# Editing an antibody against a cyclin-dependent kinases regulatory subunit

The target was a eukaryotic cyclin-dependent kinases regulatory subunit, a small partner of the kinases that drive the cell cycle. Its binding site combined helical residues, including L29, N39, E40, A43 and L44, with loop residues such as R34, L36, S49 and R50.

Target sequence: MSQIQYSEKYFDDVYEYRHVKLPPEIAKLLPKNRLLTENEWRALGVQQSRGWVHYAIHRPEPHIMLFRRQLSSQQINQQHQTLGHAQQVQAAPSQPVN

Starting antibody Fv: VH: DVQLQESGPSLVKPSQTLSLTCSVTGDSITSDDWSWIRKFPGNRLEYMGYVFESGGTTYNPSLKSRISITRDTSKNQYYLDLNSVTTEDTATYYCANGSLKYWGQGTLVTVSA VL: DIVLTQSPATLSVTPGNSVSLSCRASQSVSFVLHWYQQKSHESPRLLIKAIGLKESGIPSRFSGSGSGTDFTLSINSVETEDFGMYFCQQSLTDNPTFGGGTKLEIK

The predicted pose of the binder on its target:
């Protein structure tokens, strides 16, 4: 069975982001035009720490789930002090960022 | 190769606190959520609650006033405390990971005067 | 709380025959419905998650189907090792609940 694939994280000033690619047999379970709750995407086998939110649907590639999580105070402090090491975005992405 | 093992008393008197330990090997307890489930005589299963990898908890509302789930990351163990037990708390107690894929062997706890 | 009602409570079957076990939810659980097997003196074993996603090592004779409130576990050509208890479980909410179970026994 193909594995679930997890992207590297990318950031704006408020959120960290990632996308998750589902194999076909799992992607068939995705409801059309609806965001999943944490319990729902965990039931599909997506494994990531608490706080991630499925915030947008990329319709050309619906098997790719777009996730974000609010940055912690420590992450915000590190982001202000660390330049150029992590991918920055200007607004919440509506498609996967590679 | 995650393995879980329950330990604790097999007999508890009414009004006392039932305290159980789950020892986890093959993974760090900070890498998953961990839960307690019990099976009553007559084969009814009840989800009791869990502790998140971050340390927060969620409890079955029917137990919320009596239950506490805690952990010790240095020992790779997590714990169940159930206060003010009655004979209706007699059950086999299981520890399991958050997705309920990995289970301990279960331990029977009898609550009797 | 979401109540899961399993039927029948007991199902007697001759090995080689096929069976279907029912689980009905008191309200929609979306696709977040799982099936467990528990044999005597063993811990529960996750068979199927999310309606029909079989866990690794689960025989092809097991399958799950359904949606929303009505779910079915099917076992084609039951083998002697399949006898035991079967439970459905929902985890859509933060208070997961189990069905009452179906005992699969030899006829």
């Amino acid at each position: 069975m193909s594995q679930i694939q997890y992207s590297e994280k990318y950031f704006d000033d408020v959120y960290e982001y990632r996308h998750v690619k589902l194999p076909p047999e799992i992607a068939k379970l995705l409801p059309k035009n609806r965001l999943l709750t944490e319990n729902e995407w965990r039931a599909l086998g997506v494994q990531q720490s608490r706080g991630w939110v499925h915030y947008a649907i990329h319709r050309p590639e619906p098997h790719i789930m777009l996730f974000r999580r609010q940055l912690s105070s420590q992450q915000i402090n590190q982001q202000h002090q660390t330049l150029g090491h992590a991918q920055q975005v200007q607004a919440a992405p509506s498609q996967p960022v590679n | 190769d995650v393995q879980l093992q329950e330990s604790g008393p097999s007999l508890v008197k009414p009004s006392q606190t039932l305290s159980l330990t789950c020892s986890v090997t093959g993974d760090s307890i900070t890498s998953d959520d961990w839960s307690w489930i019990r099976k009553f005589p007559g084969n009814r299963l009840e989800y009791m609650g869990y502790v998140f990898e971050s340390g927060g908890t969620t409890y079955n509302p029917s137990l919320k006033s009596r239950i506490s789930i805690t952990r010790d990351t240095s020992k790779n163990q997590y714990y169940l405390d159930l206060n003010s037990v009655t004979t209706e708390d007699t059950a086999t107690y299981y520890c399991a990971n958050g997705s309920l894929k990995y289970w301990g062997q279960g331990t029977l706890v009898t609550v009797s005067a | 709380d979401i109540v899961l009602t399993q039927s029948p409570a007991t199902l007697s079957v001759t090995p080689g025959n096929s069976v279907s076990l029912s689980c009905r939810a008191s309200q929609s659980v979306s696709f977040v419905l799982h099936w467990y097997q528990q044999k005597s003196h063993e811990s529960p074993r996750l068979l199927i998650k999310a309606i029909g996603l079989k866990e690794s090592g689960i025989p092809s004779r097991f399958s799950g189907s359904g949606s929303g409130t009505d779910f079915t576990l099917s076992i084609n050509s039951v083998e002697t090792e399949d006898f035991g208890m079967y439970f459905c479980q929902q985890s859509l909410t933060d208070n997961p609940t189990f069905g009452g179970g179906t005992k699969l026994e030899i006829k």

Antibody residues are labelled heavy or light and numbered sequentially along each chain; unlabelled residues belong to the target. At the start, the light-chain loops lay against the helical residues, while the heavy chain met S49 and R50. All structures and binding changes here were computed, not measured in the lab.

## Step 1: light L92→P

The starting design, as the current lead, received light L92→P in CDR-L3, and the predicted outcome was a large decline in binding. Leucine had packed against E40 and hydrogen-bonded to N39 through its backbone. The variant could not be placed reliably on the target. Proline lacks an amide hydrogen and restricts the backbone, so it may have disrupted that bond or the loop's shape.

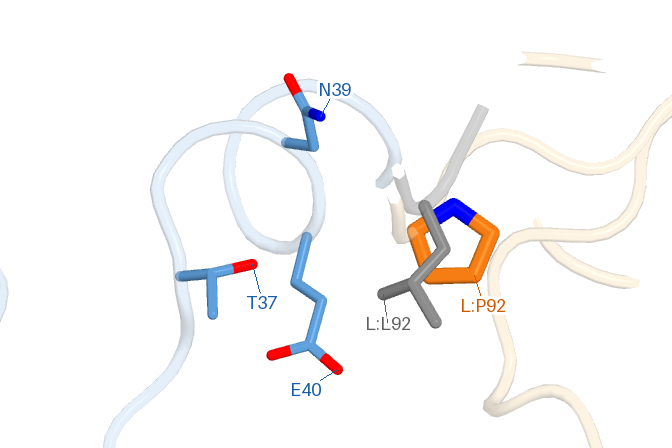
Light L92→P near T37, N39 and E40, with the old side chain gray, the new one orange and target residues blue. Here and below, any dashes link polar atoms that lie close in one sampled model; the text follows the consensus of the predictions, so the two can differ.

## Step 2: light L92→Y

Light L92→Y boosted predicted binding. Tyrosine kept both the backbone bond to N39 and the packing on E40. The partners were unchanged, but a broad ring with a polar tip may have covered the glutamate better than leucine. This design became the current lead.

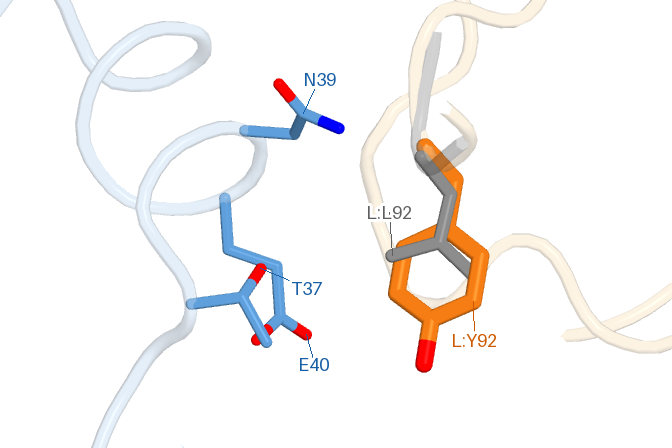
Light L92→Y beside T37, N39 and E40.

## Step 3: light T93→S

With light T93→S, modelled binding held about steady. Both residues only grazed N39, so threonine's extra methyl group apparently contributed little. The edit was not kept.

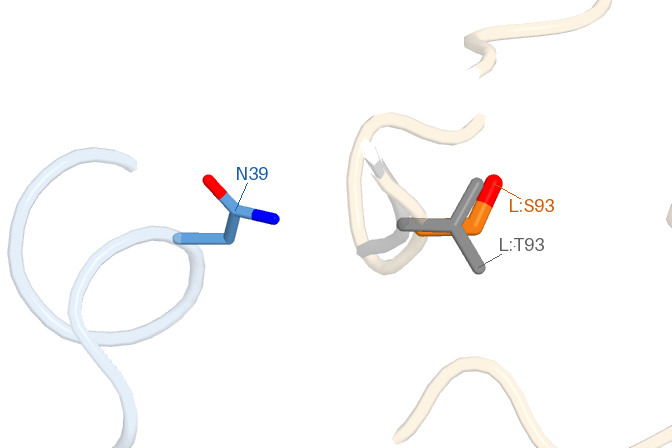
Light T93→S near N39.

## Step 4: light V32→T and light G52→S

Light V32→T and light G52→S were made together, and predicted binding improved. In CDR-L1, threonine packed on E40 and A43 as valine had, offering a similar shape with a hydroxyl that might suit the partly polar surface. In CDR-L2, serine brushed L29, where glycine had made no lasting contact. Light H34 also began packing on A43. Neither edit could be credited alone, and both entered the current lead.

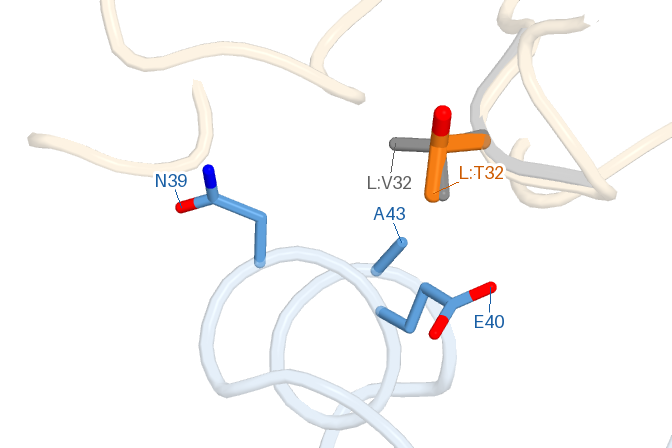
Light V32→T with N39, E40 and A43.

## Step 5: light S91→L

Light S91→L sharply reduced predicted binding. Serine had sat at the edge of contact with N39 and A43; leucine retained only the faint touch on N39. So small a contact change hardly explained the result, though the larger side chain may have crowded CDR-L3. The edit was dropped.

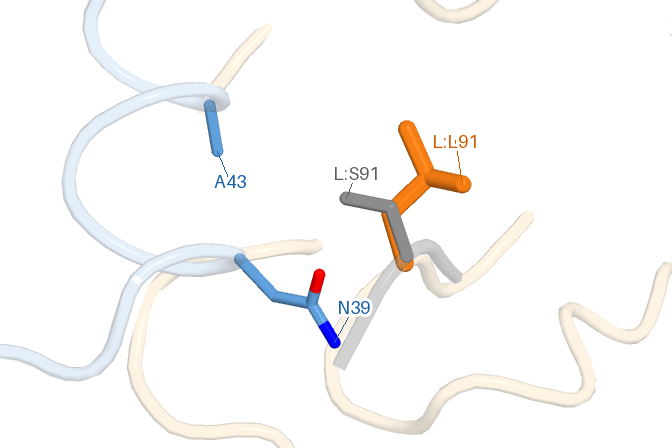
Light S91→L near N39 and A43.

## Step 6: light S91→R

With light S91→R, computed binding worsened greatly. Arginine likewise only skimmed N39, lost A43 and formed no salt bridge. Since hydrophobic and charged replacements fared alike, limited room was a plausible common cause. Serine stayed.

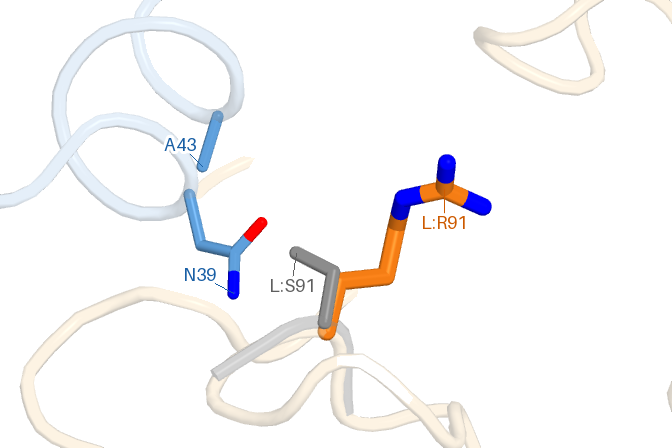
Light S91→R near N39 and A43.

## Step 7: heavy Y50→W, light L53→R and light Y92→H

Heavy Y50→W, light L53→R and light Y92→H together produced a steep predicted decline. The tryptophan, like the tyrosine before it, made only glancing contact with R50. Light L53 had packed on I26 and L29; arginine kept I26, lost L29 and hydrogen-bonded to the L44 backbone. Histidine preserved the backbone bond to N39 but no longer packed on E40.

Light F31 gained packing on P31, and light K49 on A43. The lost packing and a charge beside a hydrophobic patch may have outweighed these gains, but the edits' effects could not be separated. None was kept.

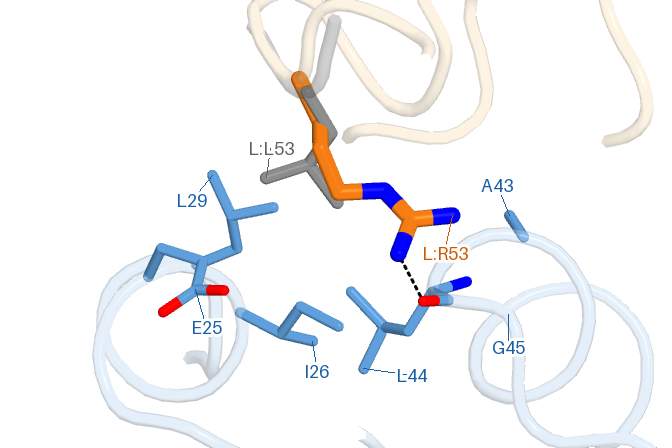
Light L53→R among E25, I26, L29, A43, L44 and G45.

## Step 8: light F31→V and light H34→Y

Light F31→V with light H34→Y greatly weakened modelled binding. Phenylalanine had spanned L36, E40 and L44; the smaller valine kept the last two but exchanged L36 for P31. Tyrosine packed on A43 as histidine had. Nearby, light T32 gained packing on N39 and light S91 a backbone bond to it, while light D94 lost its hydrogen bond to N39. Poorer hydrophobic coverage or this rearrangement could have been responsible. Both edits were discarded.

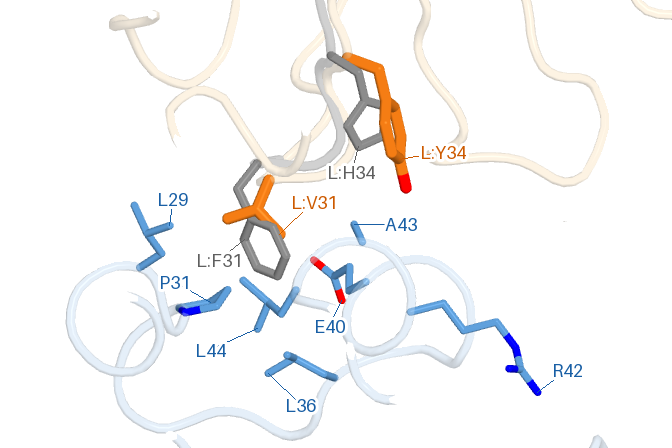
Light F31→V and light H34→Y with L29, P31, L36, E40, R42, A43 and L44.

## Step 9: heavy D33→A

With heavy D33→A in CDR-H1, predicted binding worsened. Aspartate had formed a salt bridge with R50, whereas uncharged alanine made no persistent contact. Heavy E53 also lost its packing on S49 and its hydrogen bond to the R50 backbone, suggesting that the salt bridge held the target loop in place for its neighbours. Aspartate was retained.

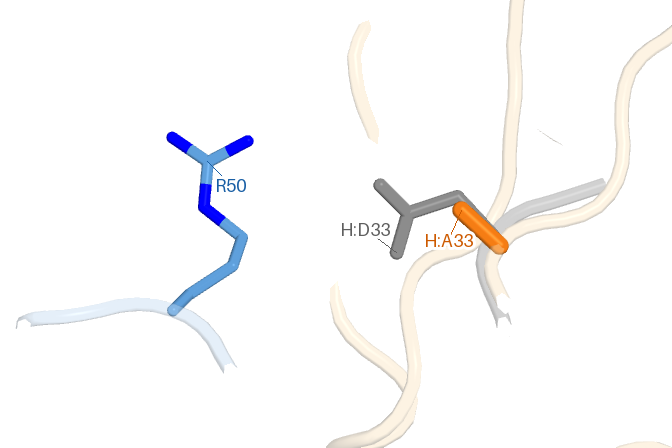
Heavy D33→A beside R50.

## Step 10: light S56→H

Light S56→H in CDR-L2 left expected binding essentially unchanged. Neither residue engaged the target consistently, so the added ring probably had nothing to act on. The current lead remained.

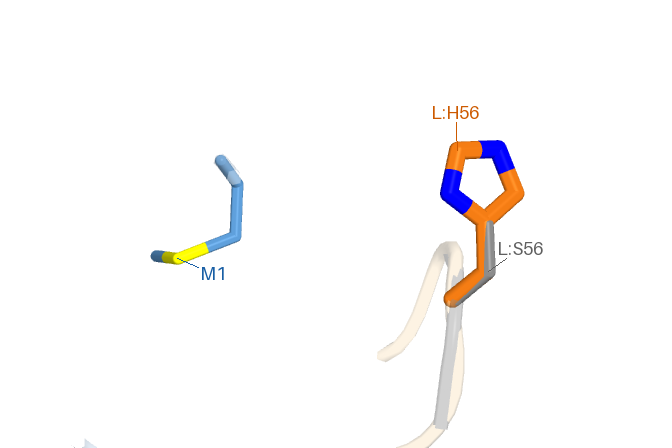
Light S56→H with the target's M1.

## Step 11: light S91→D and light Y92→E

Light S91→D with light Y92→E caused a large drop in predicted binding. The old residues had made slight contacts with N39 and A43, and the firmer N39 bond and E40 packing, respectively. No dependable arrangement emerged for the variant. Two new negative charges near E40 may have been repelled, and aspartate may also have been too large at light position 91. Neither edit was kept.

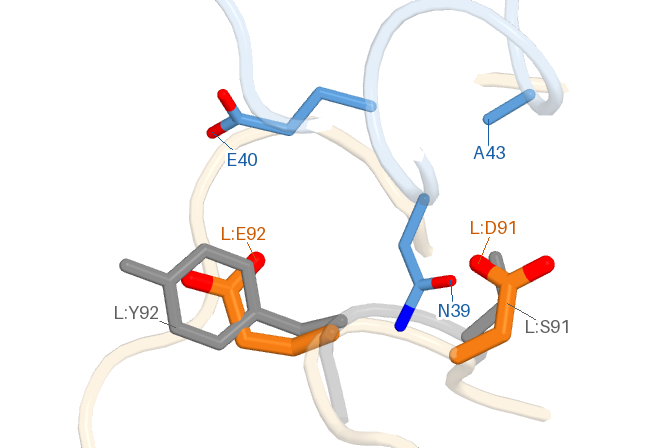
Light S91→D and light Y92→E near N39, E40 and A43.

## Step 12: light T32→L

With light T32→L, computed binding fell steeply. Threonine had packed on E40 and A43, but with leucine the complex's geometry became uncertain. Valine and threonine, both compact and branched near the backbone, had fitted here, so leucine's longer reach probably collided with the helix. Threonine stayed.

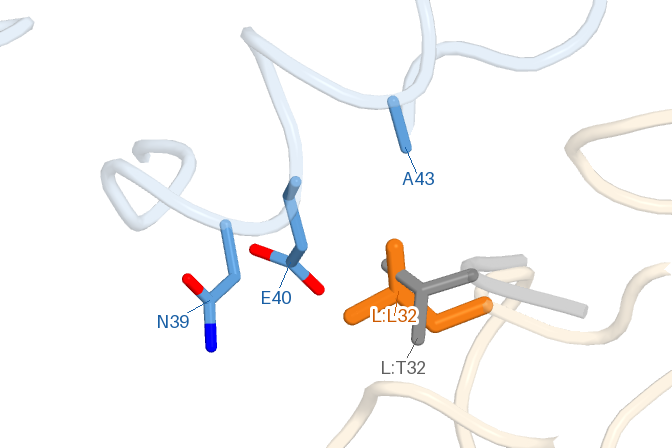
Light T32→L beside N39, E40 and A43.

## Step 13: heavy F52→S, light I51→M and light P96→S

Heavy F52→S, light I51→M and light P96→S jointly improved predicted binding. In CDR-H2, phenylalanine's packing on R50 dwindled to a faint touch from serine. Methionine grazed L29, which isoleucine had not steadily reached, and light position 96 remained without a stable contact. Light L53 gained packing on L44. The light chain may have settled more closely onto the hydrophobic patch, but no single edit could be credited. All three joined the current lead.

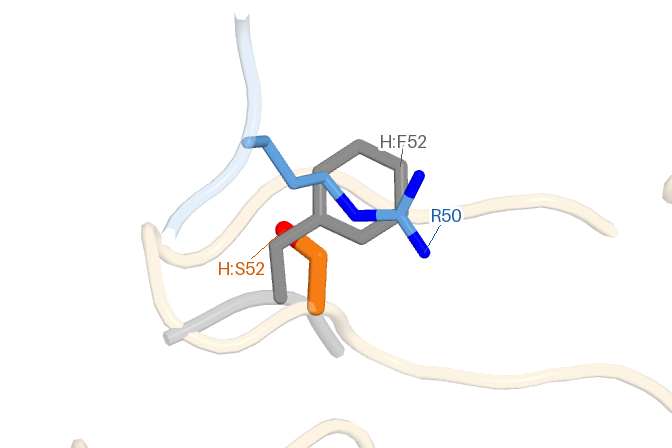
Heavy F52→S beside R50.

## Step 14: light K49→G and light Y92→F

Light K49→G with light Y92→F greatly reduced modelled binding. The framework lysine had lightly touched A43, L44 and G45, contacts that glycine lacked. The antibody shifted on the target, and phenylalanine merely brushed H58 in place of tyrosine's contacts with N39 and E40. Losing either the lysine side chain or the tyrosine hydroxyl could have unsettled the fit. Both edits were rejected.

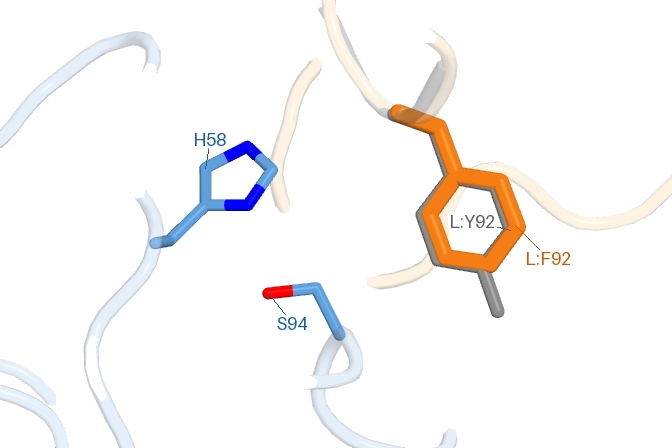
Light Y92→F with the target's H58 and S94, the old binder laid onto the new pose.

## Step 15: light K49→W

With light K49→W, predicted binding worsened severely. Lysine's marginal contacts with A43, L44 and G45 gave way to a complex that could not be modelled with confidence. A rigid, bulky ring may not have fitted where a slender, flexible chain had, or the charge may have mattered. Lysine was retained.

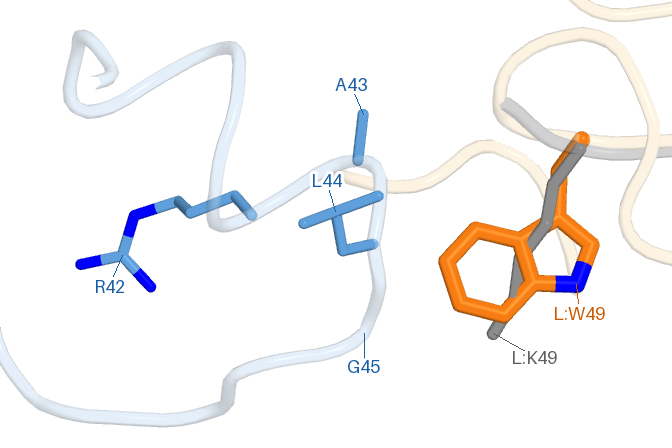
Light K49→W near R42, A43, L44 and G45, the variant laid onto the earlier design's pose.

## The final design

The best design came from step 13 and carried light L92→Y, V32→T, G52→S, I51→M and P96→S, plus heavy F52→S. Its predicted binding was far better than the starting design's, and its interface was modelled with confidence.

Final antibody Fv: VH: DVQLQESGPSLVKPSQTLSLTCSVTGDSITSDDWSWIRKFPGNRLEYMGYVSESGGTTYNPSLKSRISITRDTSKNQYYLDLNSVTTEDTATYYCANGSLKYWGQGTLVTVSA VL: DIVLTQSPATLSVTPGNSVSLSCRASQSVSFTLHWYQQKSHESPRLLIKAMSLKESGIPSRFSGSGSGTDFTLSINSVETEDFGMYFCQQSYTDNSTFGGGTKLEIK

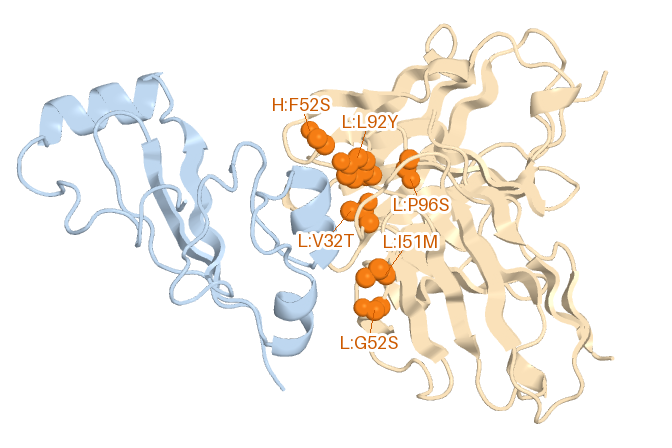
The final complex, with the target pale blue, the binder pale orange and side chains that differ from the start as orange spheres.

## What this target wants from a binder

Around N39, E40 and A43, the predictions favored tyrosine at light 92, with its backbone bonded to N39, a compact residue at light 32 and a small serine at light 91. Light D94 and light S30 supplied hydrogen bonds to N39 and E40, respectively, while light H34 packed on A43.

The patch of I26, L29, L36 and L44 appeared to want hydrophobic cover, provided by light F31, light L53 and light A50. At R50, the models favored an acidic partner at heavy 33, supported by heavy E53 and heavy Y50; a ring at heavy 52 was not essential.

The predictions argued against proline at light 92, added bulk at light 32, 49 or 91, and removal of the R50 salt bridge. Less certainly, since these edits came in combinations, they also disfavored extra negative charge near E40, a smaller residue at light 31 and arginine at light 53.